Researcher: The target is the copper chaperone PCu(A)C from Gracilimonas: MRKTVFLLLISGLMLSVACTNQKAEKENVSEEPDVIRERVRPAASGGTSAAYFVYTNSLDKADTLRSVEADFADMVQVHESYETEEGMMGMREQKEVMVQPGQEIRFRQGGLHIMLMGLNQELKAGDSVAIRLKFAGAGEVVRKLQVQP

The starting design is a 69-residue minibinder: SKEERIKELEEEAERIISLVENGEPKSPEEYEDLFVEFLDAAMELRKLDKEAYAPFRKYLKKFLGLDIQ

Modelled complex:
């Protein structure tokens, strides 16, 4: 176990002579139009799955996702996978997710996603399952998804 | 046997922890996949032998904020 990794966080200051000329790449090309393959991952009974899909807030005001439920899982949480600027990977629970009018919540592998834990049944490719989103404004929204690798 | 399975799960969980702590995942997607594997191994281990599971409890807290006895 390498505790020395922690000490590397301090050294960034000595080499930050990044001149003004970094740049160039701007990509306005677009926020990537992520093609999210909407699905729930296959998993064994007792195991863990995840859901990926896009939700659009069709209200004309901001909304907040308060919780997520599924009858086939004992614990359901919204998580976010991330990479720090130093290349370290992590994951953390998001207790709430806000979404502005007309905006999307994008649940994707490697980013914000729904973790389905303690499954009470096997999830096999081809199955159809339902996930319930509880919003402060929209109330309960049911999303049907296919189980796919 | 049960004892062989416990050993397999311990080794798998330890391997995944080592990969994560050494910075081996190259993307958040790879990290997510490894974590799902770790969680599954740890929970099966807990069902088989809570004493063998106990050392891994802190990694669930460290990585996800989950505190599972």
């Amino acid at each position: 176990m390498r505790k020395t990794v922690f000490l590397l966080l301090i050294s960034g200051l000595m080499l930050s002579v990044a001149c003004t000329n970094q740049k160039a790449e701007k990509e306005n090309v677009s926020e990537e139009p992520d093609v999210i393959r909407e699905r729930v991952r296959p998993a064994a009974s007792g195991g863990t799955s995840a859901a990926y899909f896009v939700y659009t807030n069709s209200l004309d005001k901001a909304d907040t996702l308060r919780s997520v439920e599924a009858d086939f899982a004992d614990m359901v949480q919204v998580h976010e996978s991330y990479e720090t600027e130093e290349g370290m990977m992590g994951m953390r629970e998001q207790k709430e997710v806000m979404v502005q009018p007309g905006q999307e919540i994008r649940f994707r592998q490697g980013g914000l996603h729904i973790m389905l834990m303690g499954l009470n049944q096997e999830l096999k490719a081809g199955d159809s399952v339902a996930i319930r989103l509880k919003f402060a404004g929209a109330g309960e929204v049911v999303r049907k998804l296919q189980v796919q690798p | 046997s049960k004892e062989e399975r416990i050993k397999e799960l311990e080794e798998e969980a330890e391997r995944i922890i080592s990969l994560v702590e050494n910075g081996e995942p190259k993307s958040p997607e790879e990290y997510e996949d490894l974590f799902v594997e770790f969680l599954d191994a740890a929970m099966e281990l807990r069902k088989l032998d809570k004493e063998a599971y106990a050392p891994f409890r802190k990694y669930l807290k460290k990585f996800l904020g989950l505190d599972i006895q």

How does it sit on the target?

Modeller: Every structure and binding effect here is predicted rather than measured. The binder's second helix lies across the target's strands and nearby loops. Binder F35, V36 and L39 meet target M91, M115 and M117 respectively, while binder E29, E32, D33 and D40 make polar contacts. From the third helix, L64 also reaches target M91.

Researcher: What does V to I at position 36 do?

Modeller: Predicted affinity rises, and this becomes the incumbent, the design that the next swap builds on. Isoleucine keeps valine's contacts with target T48 and M115 and also reaches R41. Its extra carbon probably fills spare room at the interface.

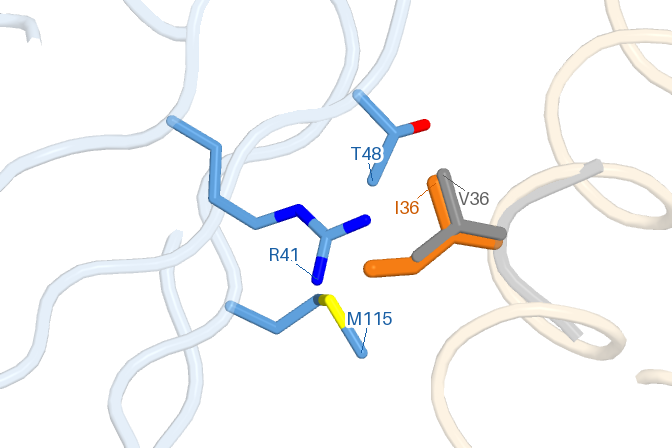
V to I at position 36, with the old side chain gray, the new one orange, and target R41, T48 and M115 blue. Throughout, dashed lines are the polar contacts of just the one model drawn; the text counts only contacts that most of the models share.

Researcher: And S to L at position 27, with D to A at position 40?

Modeller: Predicted affinity holds level, so the incumbent stays. Loop residue 27 loses its faint touch on target M89, and alanine gives up aspartate's hydrogen bonds to target T48. Those bonds may be dispensable, though the paired swap could mask a cost.

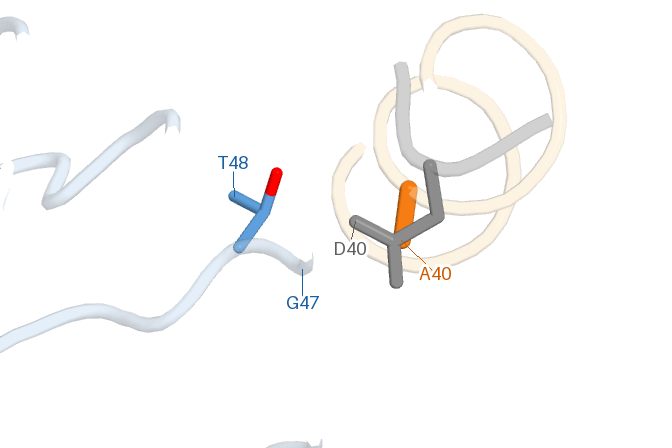
D to A at position 40, beside target G47 and T48.

Researcher: What about Y to H at position 31, with L to F at position 66?

Modeller: The model finds binding about as likely, and neither is kept. Histidine lies against target M89, G90 and M91 just as tyrosine does. In the binder's tail, phenylalanine retains target M75 and Q77 but loses M117.

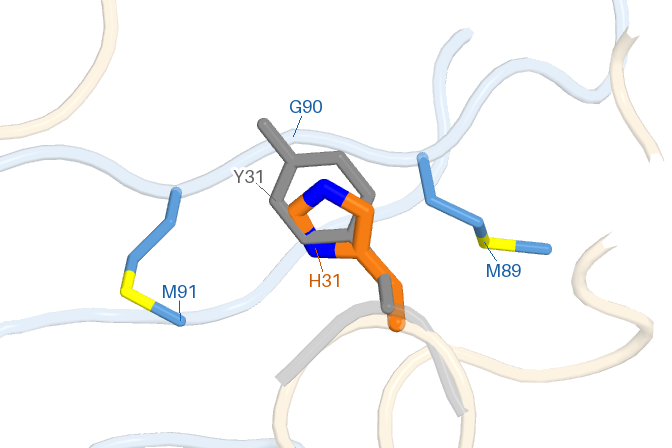
Y to H at position 31, beside target M89, G90 and M91.

Researcher: Next is E to Q at position 29, with D to H at position 40.

Modeller: Predicted affinity falls sharply. Neutral glutamine loses the salt bridge to target R108. Histidine keeps the hydrogen bond to target T48's backbone but loses the one to its side chain, and binder I36 also leaves that threonine. Either swap could be responsible.

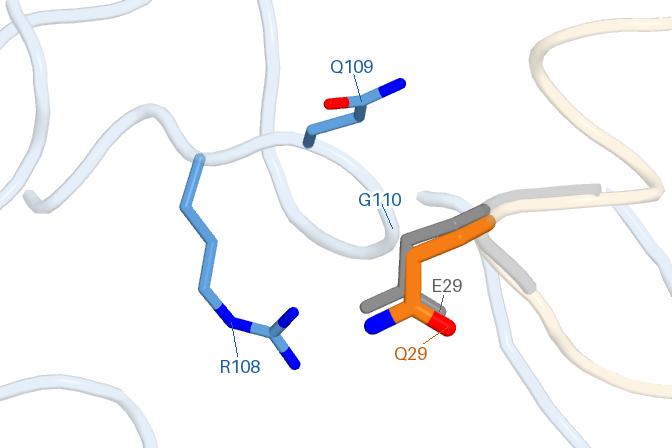
E to Q at position 29, beside target R108, Q109 and G110.

Researcher: How about A to L at position 13, with L to K at position 64?

Modeller: This design is more likely to bind, by the model, and becomes the incumbent. Where leucine 64 rests against target H79, lysine hydrogen-bonds to Q77 and H79 and touches M91. Position 13, in the first helix, has no lasting target contact either way. This step alone cannot divide the credit.

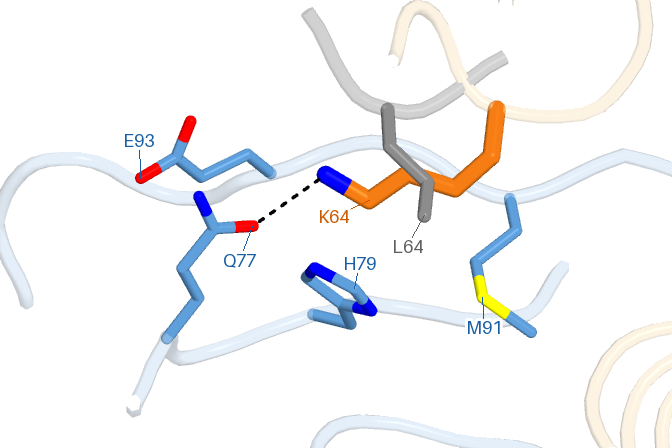
L to K at position 64, beside target Q77, H79, M91 and E93.

Researcher: What follows from F to V at position 63?

Modeller: A large fall in predicted affinity. Phenylalanine only grazes target M91, and valine has no stable target contact. Elsewhere, binder F35 loses target M115, and binder L39 shifts from target M117 to M115. The ring may help hold the binding helices in position.

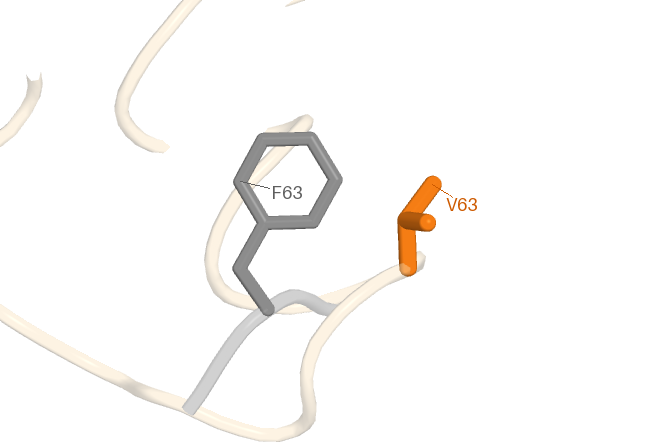
F to V at position 63, with the old binder laid onto the new pose.

Researcher: And D to A at position 33?

Modeller: By the model, binding is less likely. The salt bridge to target R41 and hydrogen bond to Q109 disappear, and binder I36 loses its contact with that arginine. Aspartate plausibly both balances the arginine's charge and holds it in place.

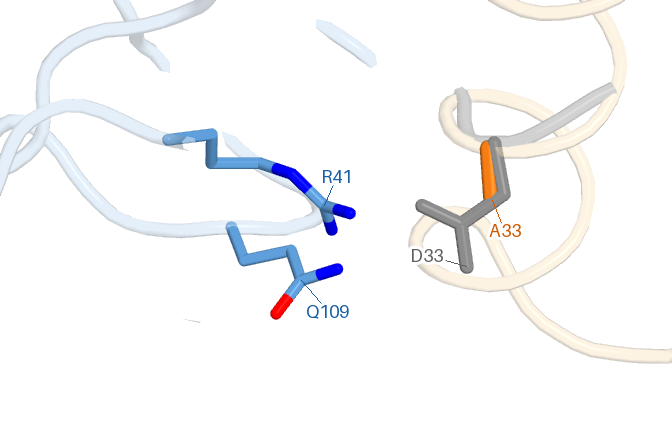
D to A at position 33, beside target R41 and Q109.

Researcher: What does K to L at position 64 do?

Modeller: Predicted affinity rises, giving a new incumbent. The restored leucine drops lysine's hydrogen bonds but still touches target M91, while binder F35 gains target M89 and G90. Burying lysine's charge may cost more than its bonds repay. The earlier gain therefore points to L13, now the only difference from the first step's design. Target contacts don't explain that, though leucine might steady the binder's fold.

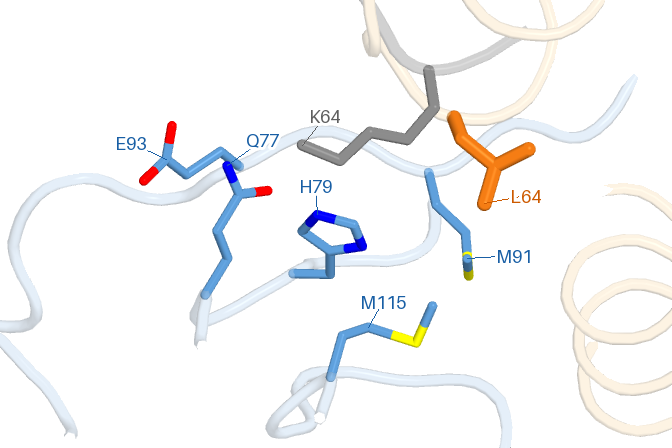
K to L at position 64, beside target Q77, H79, M91, E93 and M115.

Researcher: What about E to F at position 32?

Modeller: The design is far less likely to bind, by the model. Glutamate hydrogen-bonds to target Y52 and the backbone of G110. Phenylalanine contacts target R41, A50, M91, H113 and M115 but can form neither bond, suggesting that packing cannot replace a polar partner here.

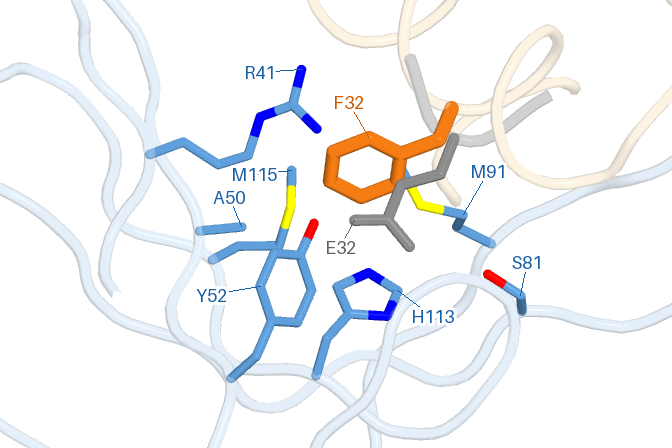
E to F at position 32, among target R41, A50, Y52, S81, M91, H113 and M115.

Researcher: And D to Y at position 40?

Modeller: Predicted affinity falls steeply. Tyrosine loses the hydrogen bonds to target T48 and lies against G46 and G47. Since the alanine design tolerates losing those bonds, bulk seems the likelier problem, which would also fit the histidine result.

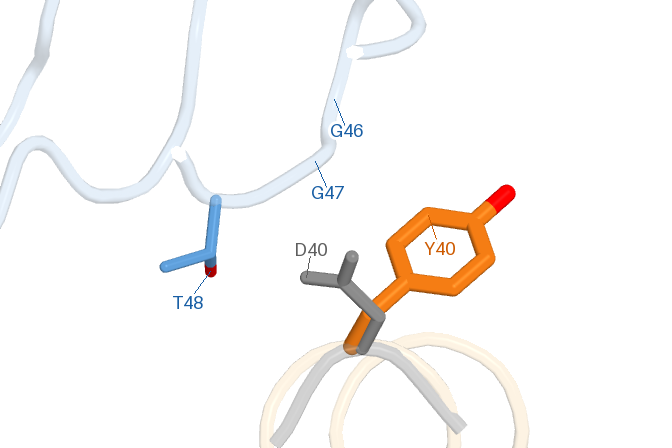
D to Y at position 40, beside target G46, G47 and T48.

Researcher: How does L to M at position 64 fare?

Modeller: Predicted affinity is much the same, so leucine stays. Both flexible, nonpolar side chains rest on target M91, although binder E32 loses its own contact with that residue.

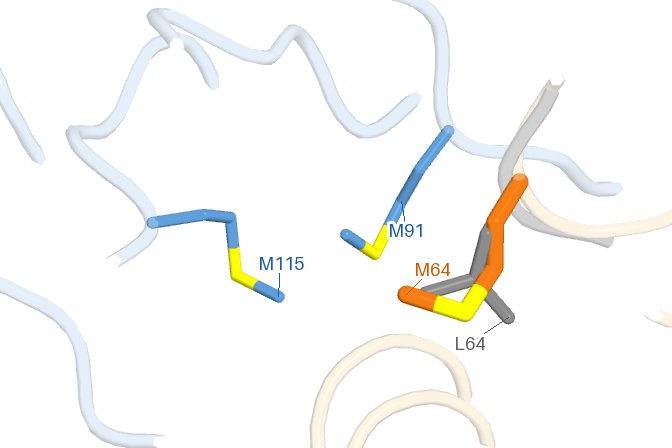
L to M at position 64, beside target M91 and M115.

Researcher: What about I to F at position 68?

Modeller: Modelled binding hardly changes, and the incumbent stands. Phenylalanine reaches target M75, whereas isoleucine has no settled partner. A contact from a possibly mobile tail may be worth little.

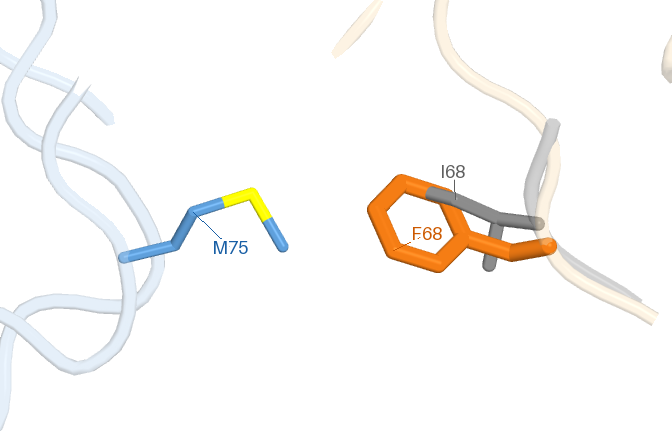
I to F at position 68, beside target M75.

Researcher: And L to V at position 64?

Modeller: The model rates it about level, so it is not kept. Valine retains target M91 and adds H79, while binder F35 loses target M89 and G90. The position seems to accept several nonpolar shapes.

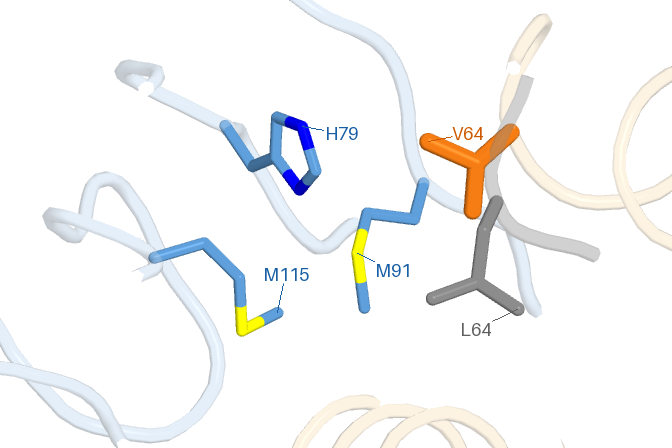
L to V at position 64, beside target H79, M91 and M115.

Researcher: Next is E to N at position 29, with Y to I at position 31.

Modeller: Binding becomes much less likely, by the model. The shorter asparagine keeps target Q109 but loses G110, and isoleucine touches target M89 as tyrosine does. The incumbent already lacks the salt bridge to target R108, so its loss is not the cause. These small contact changes don't explain so large a fall, and neither swap is isolated.

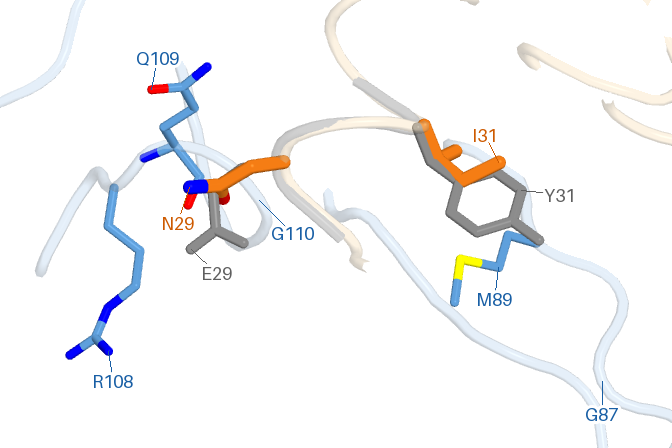
E to N at position 29 and Y to I at position 31, with target G87, M89, R108, Q109 and G110.

Researcher: What does K to I at position 62 do?

Modeller: It leaves predicted affinity essentially unchanged, and lysine stays. This third-helix residue trades contact with target M88 for a hydrogen bond from its own backbone to target Y82, apparently an even exchange.

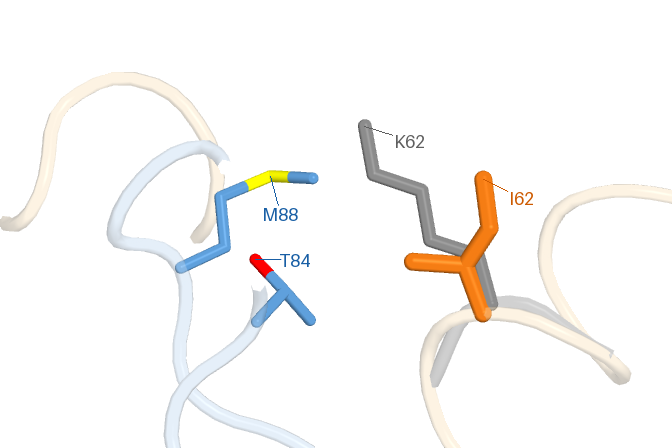
K to I at position 62, beside target T84 and M88.

Researcher: And L to A at position 39?

Modeller: Predicted affinity falls. Leucine sits against target T48 and M117, while alanine only brushes T48. It is probably too short to cover this patch.

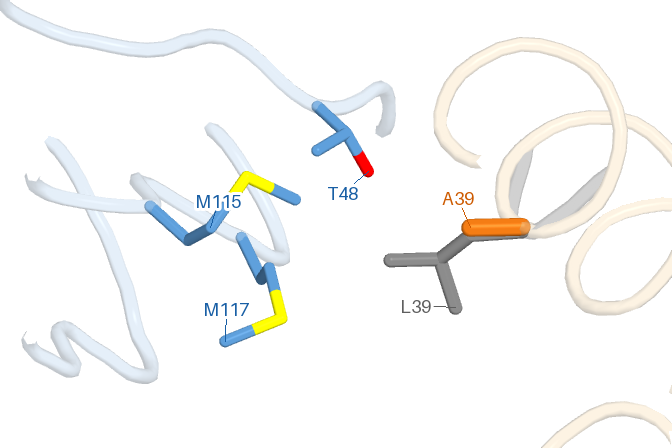
L to A at position 39, beside target T48, M115 and M117.

Researcher: Which design comes out best overall?

Modeller: The one carrying A to L at position 13 and V to I at position 36. By the model, it is far more likely to bind than the start, and its interface is predicted with confidence: SKEERIKELEEELERIISLVENGEPKSPEEYEDLFIEFLDAAMELRKLDKEAYAPFRKYLKKFLGLDIQ

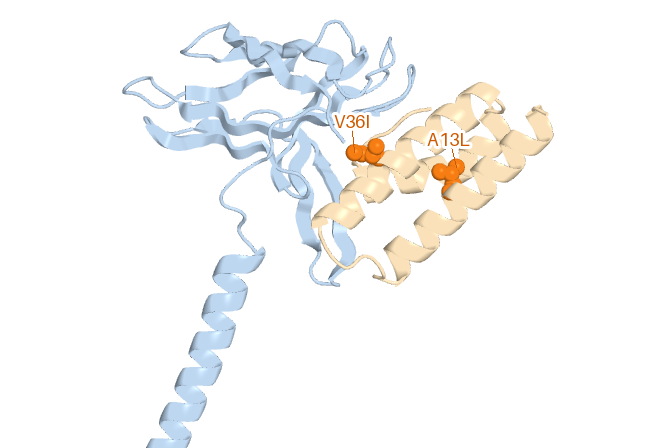
The final complex, with the target pale blue, the binder pale orange and the side chains that differ from the start as orange spheres.

Researcher: So what does this target want from a binder?

Modeller: The predictions favor a helix that combines acidic anchors with nonpolar packing. Binder E32 bonds to target Y52 and G110, and binder D33 pairs with target R41. Beside them, binder F35, I36 and L39 cover the target's methionines, with isoleucine preferred over valine at 36 and leucine over alanine at 39. In support, the model favors leucine at 13, phenylalanine at 63 and a nonpolar residue at 64, with leucine ahead of lysine.

The predictions argue against an aromatic ring at 32 or 40 and against trimming 33, 39 or 63. Keeping binder E29 is prudent, although that evidence comes only from paired swaps.